# Changing an antibody against an archaeal ArnR1-like protein

How can one antibody cover a greasy patch of helices while also satisfying the charges and backbone groups of the loops beside it? That is the problem at this site on an archaeal ArnR1-like winged helix-turn-helix domain-containing protein.

Target sequence: MNNPGLKTLLSILQQIKQKEPITFYQLSLMRSRAYGLVSRYLKFCLKNQLIEIHSQHKGRGPYPSKKYQLSPKGHQLINIFEEEKQ

Starting antibody Fv: VH: EVQLVESGGGLVKPGGSLRLSCAASGFTFSSSRMHWVRQTPEKRLEWVATIKKDGNSKYFPDSVKGRFTISRDNAKNSLYLQMNSLRAEDTAVYYCARFYLAIDDDDTRGKEVWGQGTTVTVSS VL: DIVMTQTPLSLSVTPGQPASISCKSSQRLDFLFPFTLLNWYLQKPGQSPQLLIYYASNRFSGVPDRFSGSGSGTDFTLKISRVEAEDVGVYYCMQLQNYRYTFGGGTKVEIK

Predicted complex (target, then binder):
Amino acid sequence: MNNPGLKTLLSILQQIKQKEPITFYQLSLMRSRAYGLVSRYLKFCLKNQLIEIHSQHKGRGPYPSKKYQLSPKGHQLINIFEEEKQ
Amino acid sequence: EVQLVESGGGLVKPGGSLRLSCAASGFTFSSSRMHWVRQTPEKRLEWVATIKKDGNSKYFPDSVKGRFTISRDNAKNSLYLQMNSLRAEDTAVYYCARFYLAIDDDDTRGKEVWGQGTTVTVSS
Amino acid sequence: DIVMTQTPLSLSVTPGQPASISCKSSQRLDFLFPFTLLNWYLQKPGQSPQLLIYYASNRFSGVPDRFSGSGSGTDFTLKISRVEAEDVGVYYCMQLQNYRYTFGGGTKVEIK
Repeated sequence: MNNPGLKTLLSILQQIKQKEPITFYQLSLMRSRAYGLVSRYLKFCLKNQLIEIHSQHKGRGPYPSKKYQLSPKGHQLINIFEEEKQ
Repeated sequence: EVQLVESGGGLVKPGGSLRLSCAASGFTFSSSRMHWVRQTPEKRLEWVATIKKDGNSKYFPDSVKGRFTISRDNAKNSLYLQMNSLRAEDTAVYYCARFYLAIDDDDTRGKEVWGQGTTVTVSS
Repeated sequence: DIVMTQTPLSLSVTPGQPASISCKSSQRLDFLFPFTLLNWYLQKPGQSPQLLIYYASNRFSGVPDRFSGSGSGTDFTLKISRVEAEDVGVYYCMQLQNYRYTFGGGTKVEIK
């Protein structure tokens, strides 16, 4: 993923902030099971240090057991745009 | 019509105080992050204050920190700048503004808007 | 604070000719890559500043396509492909990367 949509990126980061630490599967459920989109955005966020791995668990399910949280950089990005309606 | 109108400028001696007001209309003021920006006689633009929608998060550059305070009254759609311990270098046209921080092409988050400015002159 | 340096200080341009304005930042504006939070403003004579370009390269609503922005890192450029009489005024860049917003010193554009 080269250039993510800013709206979608901020929405994902806000959902992570609300529910951290969160798994890929849990976040995908919050996004109407959009597994492909969530996978691409999580890879982008990790690459750009917007999120970090909070913990990792070797599970037996079809999905990774990694749990994610916002990095300090991820928090700063949200804060720049923190004029969203309540 | 989206509009910001500043008032309260005037002539003040060094060390004095002045309070600026900004009246907002045509948009949801209570949801907007608001700013004060000044323009010096040399035409330089300098940001001087920011306040978030809840009125609790306030930000200032070092040049005015501790001397200026920003406040808002969401019920009156009004923004304020209290300026204390004024110096000659505070002489400027003061604008209130809302910056465009786009997430997409949706303009419901509000567009860029600046007032006409109010002039503050600090002179003996 | 991030210092924004604009060049030139002034331009005198024949109508219909191109103009180019440079803005350089003292720090990279790529902390939030891929998002470059750098805006360009025009202040026409007797008016308040108006937004032309947001995020380095996006034209704001209603801005003619003769205005374009480019650049990354520390080096940014505003181009006017064919200057018109209504383009006269002072142009400013501003970084919004943090809550300590800073403007360039301005570039005055005149018709000769």

Every structure and binding outcome here comes from prediction; none is measured. Antibody residues carry H: (heavy) or L: (light), target residues have no prefix, and numbering is sequential along each chain. Each variant is compared with the parent sequence, the best design so far, and only improvements are carried forward.

## H:arginine 33 to serine, L:phenylalanine 31 to leucine

Q: Would this pair be considered affinity-maturing?

A: No, it erodes predicted affinity. H:Arg33 forms a salt bridge with Glu83 and hydrogen-bonds to the backbone of Asn79 and Ile80, while L:Phe31 lies against Lys73 and Gln76. The variant cannot be placed reliably on the target. Smaller side chains probably weaken these anchors, though either change could be responsible.

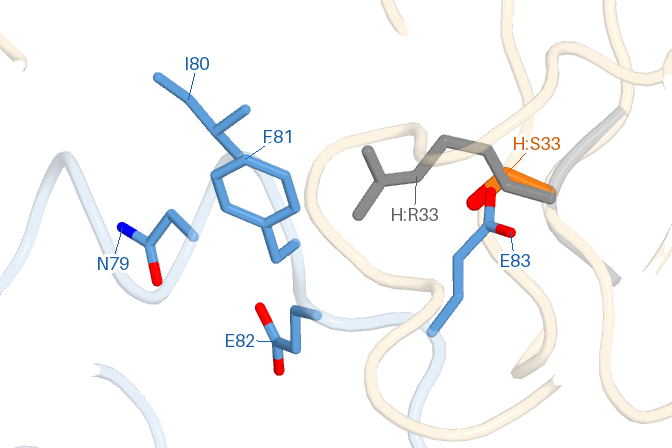
H:arginine 33 to serine, overlaid on the parent's pose near Asn79, Ile80 and Glu83, with the old side chain gray, the new orange and the target blue. Dashes in these pictures mark polar contacts in a single prediction; the discussion ignores those that don't recur across predictions.

## L:phenylalanine 33 to serine, L:proline 34 to valine

Q: Would these changes be expected to raise or lower binding?

A: Lower it, most likely. L:Phe33 only grazes Phe44 and Asn48, whereas L:Pro34 rests on Pro4 and Phe44. No dependable binding arrangement emerges for the variant. Losing proline's ring may loosen the loop, but the two effects cannot be separated.

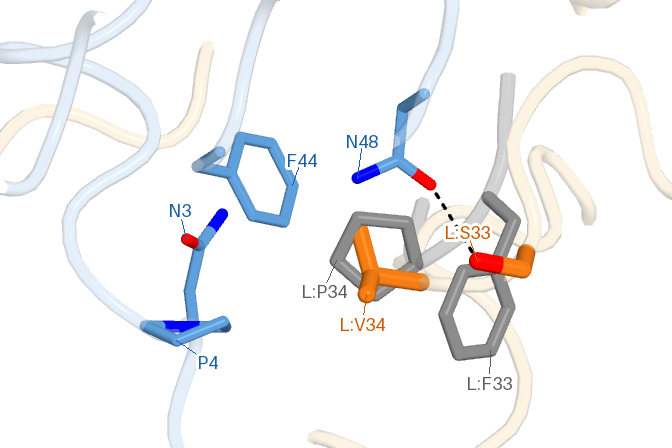
L:phenylalanine 33 to serine and L:proline 34 to valine, near target Pro4, Phe44 and Asn48.

## L:proline 34 to phenylalanine

Q: True or false: this variant is predicted to bind less tightly than the parent sequence.

A: False; predicted binding is roughly equal. L:Phe34 keeps the contacts with Pro4 and Phe44 and adds Asn3. However, H:Arg33 loses its packing against Glu83, and L:Leu37 against Phe81, which may cancel the gain.

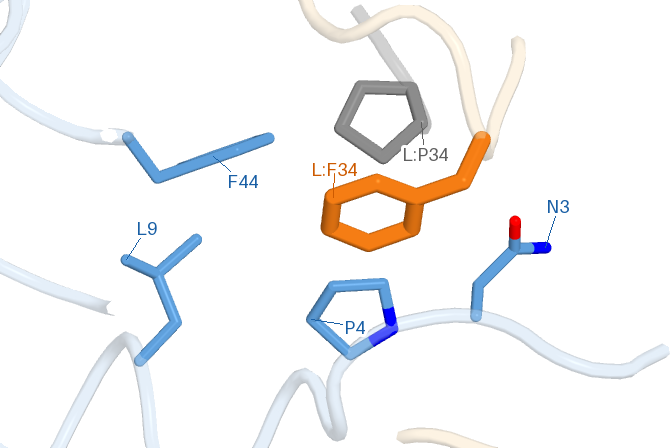
L:proline 34 to phenylalanine, near target Asn3, Pro4 and Phe44.

## L:phenylalanine 33 to proline

Q: If you tried this change, what would you anticipate for binding?

A: A predicted improvement, and the variant becomes the parent sequence. Proline, like phenylalanine, only brushes Phe44 and Asn48. The gains come next door: L:Leu32 reaches Phe44 and Leu50, and L:Phe35 reaches Pro4. Proline's restricted backbone plausibly shapes CDR-L1 so that its neighbors fit the hydrophobic surface better.

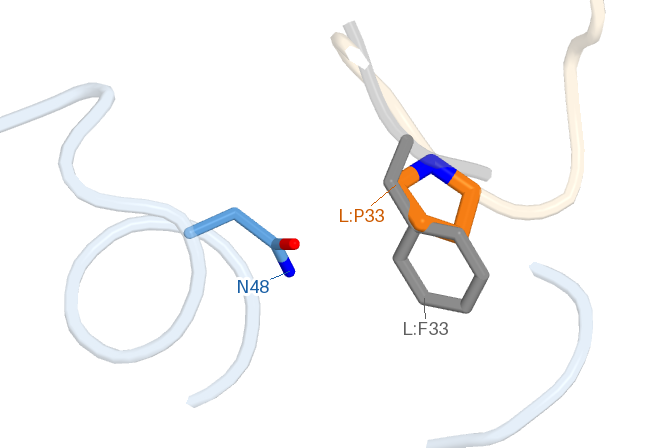
L:phenylalanine 33 to proline, beside target Asn48.

## H:glycine 110 to alanine

Q: Would this count as an affinity-maturing change?

A: No, predicted affinity stays flat. Either residue makes only glancing contact with Gln86. H:Leu101 gains packing against Glu84 without evident benefit, so glycine stays.

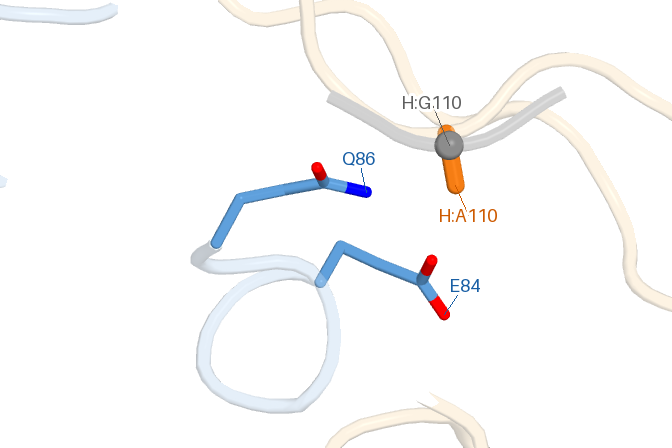
H:glycine 110 to alanine, near target Glu84 and Gln86.

## H:serine 31 to phenylalanine, L:phenylalanine 35 to leucine

Q: Is this pair expected to raise or lower binding?

A: Raise it, most likely, and both changes enter the parent sequence. H:Ser31 sits against Glu84, whereas H:Phe31 meets Lys85, whose long carbon stem can suit a ring. L:Leu35 keeps Leu6 and trades Pro4 for Phe81, a contact that L:Leu37 gives up.

In CDR-H3, H:Ile103 also reaches Phe81, and H:Asp104 settles against Leu6 and hydrogen-bonds to its backbone. The hydrophobic center seems to fit better, though neither change can take the credit alone.

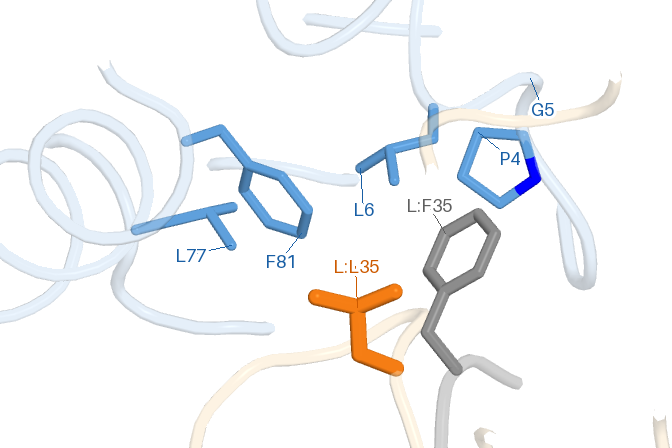
L:phenylalanine 35 to leucine, near target Pro4, Leu6 and Phe81.

## H:arginine 109 to asparagine, L:proline 33 to glutamine

Q: True or false: this variant is expected to bind less tightly.

A: True, predicted binding is weaker. H:Arg109 hydrogen-bonds to the Phe81 backbone and contacts Glu84 and Gln86; the shorter asparagine makes no lasting contact. L:Gln33 loses proline's packing against Asn48 and only skims Phe44. H:Asp104 also releases Leu6, so both loops may be disturbed.

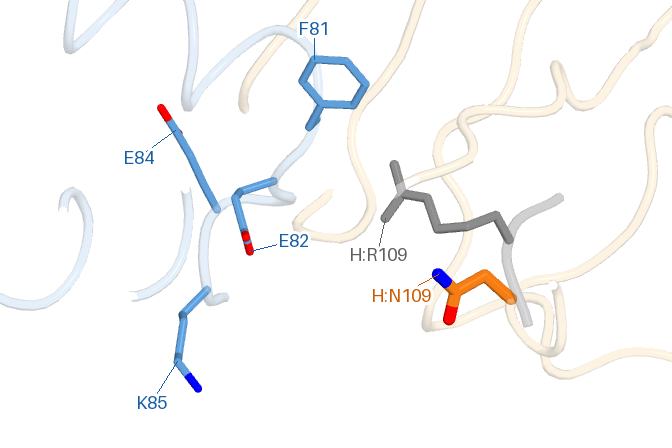
H:arginine 109 to asparagine, near target Phe81 and Glu84.

## H:aspartate 104 to asparagine

Q: What outcome would you anticipate from this change?

A: A decline in predicted binding. H:Asp104 hydrogen-bonds to the backbone of Leu6 and Lys7, at the start of a helix, where free NH groups generally welcome a negative charge. Asparagine is similar in size but neutral, and merely grazes Lys7, suggesting that the charge matters. CDR-H3 also loses hydrogen bonds to Phe81 and Gln86.

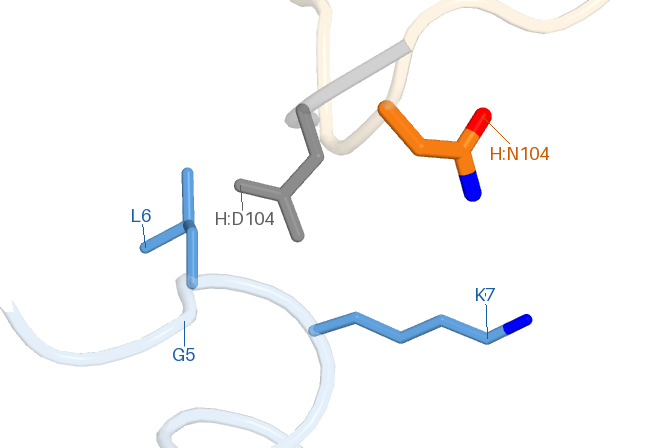
H:aspartate 104 to asparagine, near target Gly5, Leu6 and Lys7.

## H:aspartate 104 to tyrosine, L:proline 33 to glutamine

Q: Would these changes mature affinity?

A: No, they erode modelled affinity. Neither new residue stays in contact, so the bonds to the Leu6 and Lys7 backbone disappear, along with proline's contact with Asn48. Tyrosine probably cannot cap the helix and glutamine may relax CDR-L1, but their shares of the loss are unknown.

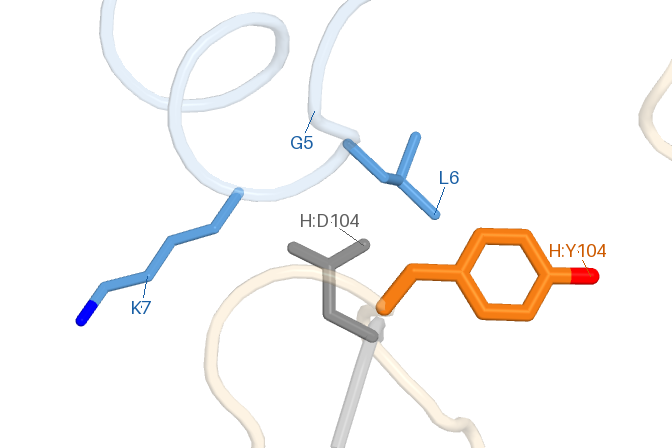
H:aspartate 104 to tyrosine, near target Gly5, Leu6 and Lys7.

## H:lysine 53 to arginine, L:leucine 35 to aspartate

Q: Would you expect this pair to raise or lower binding?

A: Lower it, most likely. H:Arg53 keeps the positive charge and shifts from Glu83 to Glu82. L:Leu35 nestles against Leu6 and Phe81, whereas aspartate scarcely reaches Leu6. Although L:Leu32 picks up both contacts, L:Phe31 loses its backbone bond to Lys73. A charge in this oily patch is the likelier cause, though it is not tested alone.

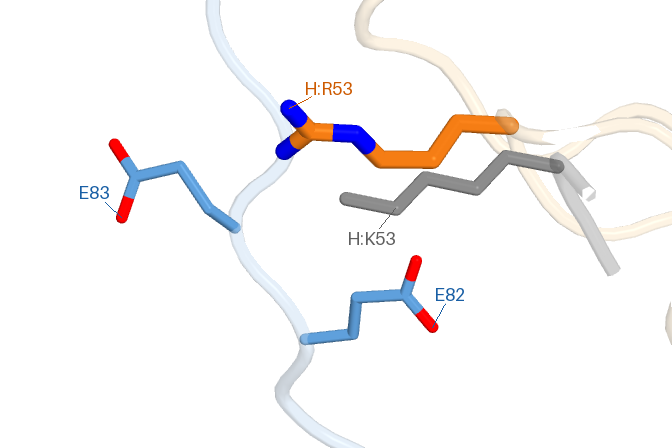
H:lysine 53 to arginine, near target Glu82 and Glu83.

## H:aspartate 104 to serine, H:threonine 108 to leucine

Q: True or false: this variant binds less tightly in prediction.

A: True, computed binding falls. Serine fails to keep aspartate's bonds to Leu6 and Lys7, and leucine loses threonine's backbone pairing with Gln86. H:Asp107 and H:Arg109 lose contacts too. CDR-H3 appears to slacken at both the helix start and the target's C-terminal tail, and either change may contribute.

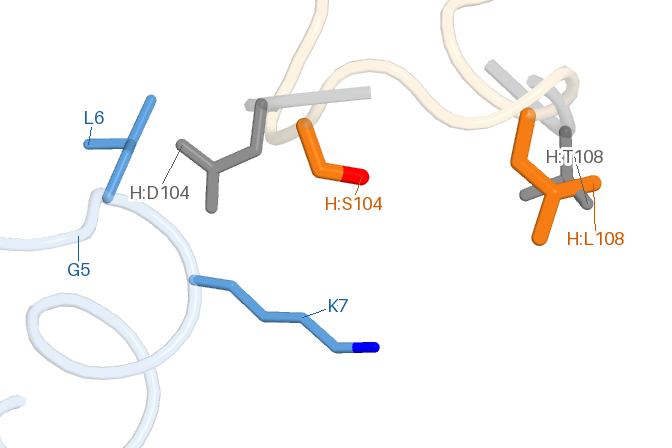
H:aspartate 104 to serine and H:threonine 108 to leucine, with target Gly5, Leu6 and Lys7.

## H:phenylalanine 31 to asparagine, H:aspartate 104 to methionine

Q: If you tried these together, what would you anticipate?

A: A predicted decline in binding. The ring's packing against Lys85 gives way to faint contacts along the tail. Methionine, lacking a carboxylate to accept the backbone hydrogen bonds, only brushes Leu6. Either loss could explain the result.

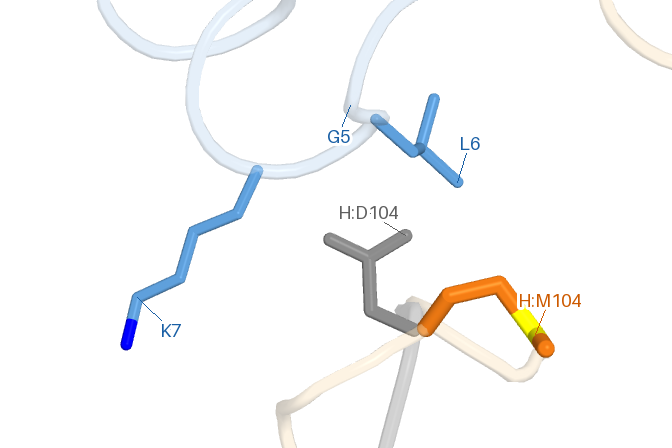
H:aspartate 104 to methionine, near target Gly5, Leu6 and Lys7.

## H:arginine 109 to leucine

Q: Is this an affinity-maturing change?

A: No, it is predicted to erode affinity. Leucine lies against Gln86, but its side chain cannot donate arginine's hydrogen bond to the Phe81 backbone, and the Glu84 contact goes. H:Asp104 also loses Leu6, suggesting that arginine helps position the wider loop.

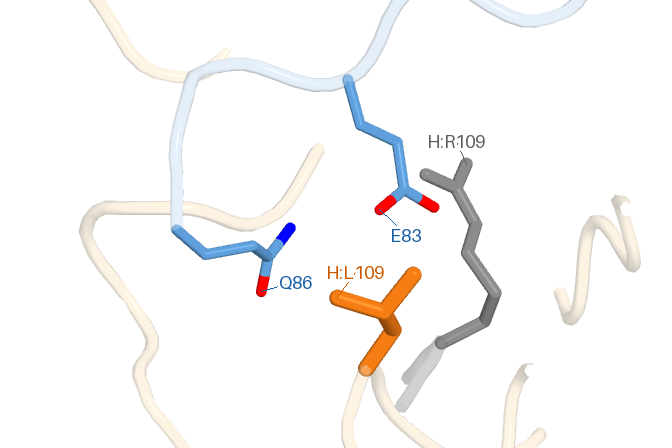
H:arginine 109 to leucine near target Glu83 and Gln86, with the parent overlaid on the variant's pose.

## H:glycine 110 to histidine

Q: Should we expect this change to raise or lower binding?

A: Lower it, most likely. In this parent sequence, H:Gly110 pairs backbone to backbone with Glu84. Histidine bonds to that backbone and adds packing, but H:Asp107 and H:Thr108 lose their bonds to Gln86, and H:Arg109 its bond to Phe81. Since alanine is tolerated in an earlier parent, bulk is the probable difficulty.

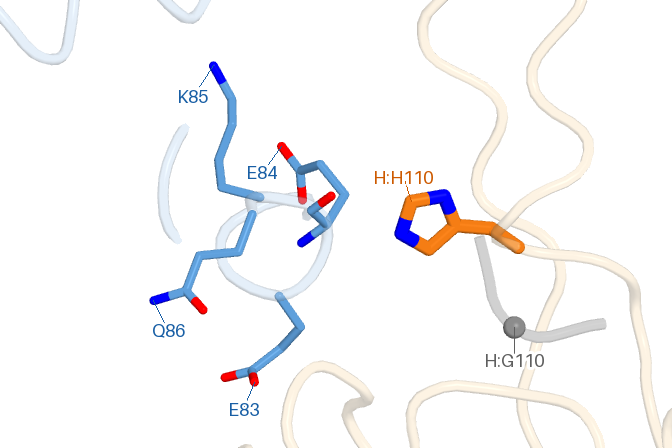
H:glycine 110 to histidine, near target Glu84 and Gln86.

## H:serine 32 to glycine

Q: True or false: this variant is expected to bind less tightly.

A: True, modelled binding weakens. Serine only skims Glu83 and Lys85, and glycine only Glu83, so direct contacts explain little. Farther away, H:Asp104 loses its bonds to Leu6 and Lys7. Perhaps a more flexible CDR-H1 supports CDR-H3 less well.

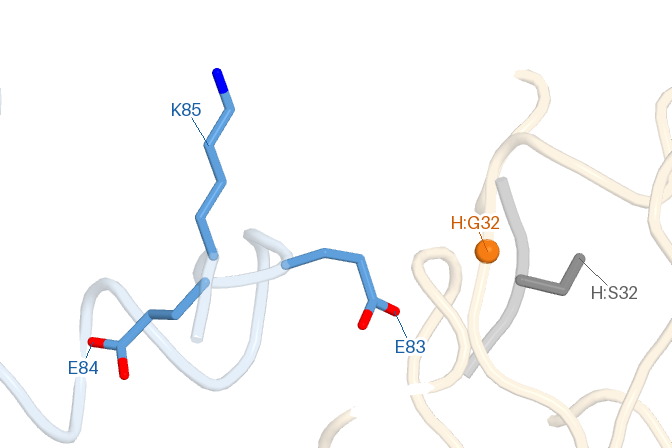
H:serine 32 to glycine, near target Glu83 and Lys85.

## L:asparagine 98 to tyrosine

Q: What would you anticipate for binding with this change?

A: Essentially no predicted difference, so asparagine stays. Both residues sit at the fringe of Gln76, where the ring apparently finds little to cover. Some heavy-chain contacts with Ile80, Glu83 and Gln86 lapse without a clear cost.

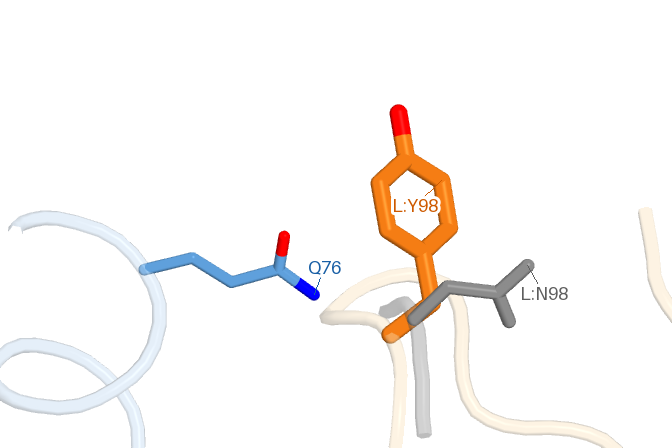
L:asparagine 98 to tyrosine, beside target Gln76.

## L:proline 34 to phenylalanine

Q: Would this change mature affinity in the current parent sequence?

A: Yes, predicted affinity rises greatly, and the change is kept. Proline contacts Pro4, Leu9 and Phe44; phenylalanine gives up Leu9 but adds Asn3 and Leu6. This broader cover apparently outweighs the backbone bonds to Gln86 that H:Asp107 and H:Arg109 lose.

The same change is neutral in the starting design, where the ring does not settle against Leu6. The neighboring L:Pro33 and smaller L:Leu35 may now let it do so, although H:Phe31 also differs between the two parents.

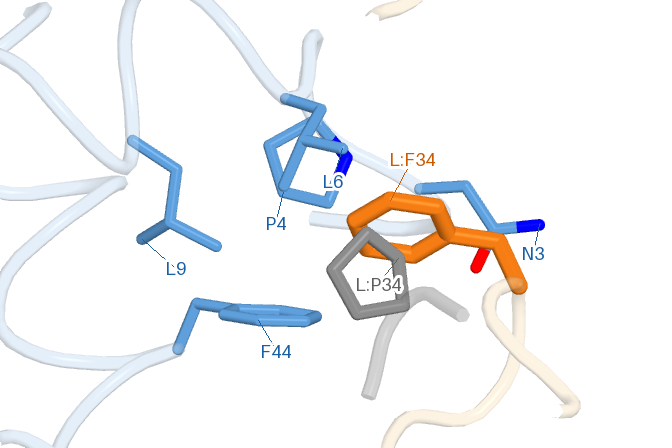
L:proline 34 to phenylalanine, near target Asn3, Pro4, Leu6 and Phe44.

## The resulting design

The best design carries H:Phe31, L:Pro33, L:Phe34 and L:Leu35, and is predicted to bind far better than the start, through a confidently modelled interface.

Its sequence: VH: EVQLVESGGGLVKPGGSLRLSCAASGFTFSFSRMHWVRQTPEKRLEWVATIKKDGNSKYFPDSVKGRFTISRDNAKNSLYLQMNSLRAEDTAVYYCARFYLAIDDDDTRGKEVWGQGTTVTVSS VL: DIVMTQTPLSLSVTPGQPASISCKSSQRLDFLPFLTLLNWYLQKPGQSPQLLIYYASNRFSGVPDRFSGSGSGTDFTLKISRVEAEDVGVYYCMQLQNYRYTFGGGTKVEIK

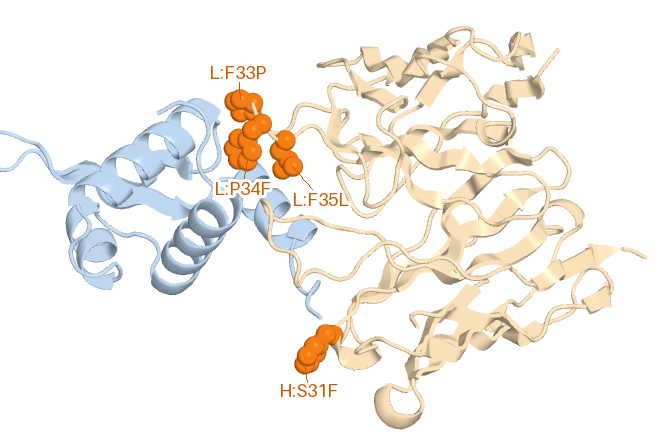
The whole final complex, with the target pale blue, the binder pale orange and side chains that differ from the start as orange spheres.

## What this target wants

The predictions favor hydrophobic cover over Leu6, Phe44, Leu77 and Phe81, supplied by L:Phe31, L:Leu32, L:Phe34, L:Leu35, L:Tyr55, H:Leu101 and H:Ile103. L:Pro33 seems to contribute loop shape, and the value of the ring at L:Phe34 depends on its sequence context. H:Phe31 is favored together with L:Leu35, but its own contribution is unresolved.

Around that patch, they favor charged side chains that bond to the target's backbone: H:Asp104 at Leu6 and Lys7, H:Arg33 at Asn79 and Ile80, and H:Arg109 along the tail. H:Arg33 and H:Lys52 also form salt bridges with the tail's glutamates.

They disfavor neutralizing H:Asp104 or H:Arg109, putting a bulky residue in place of H:Gly110, reducing H:Ser32 to glycine and, probably, replacing L:Leu35 with an acidic side chain.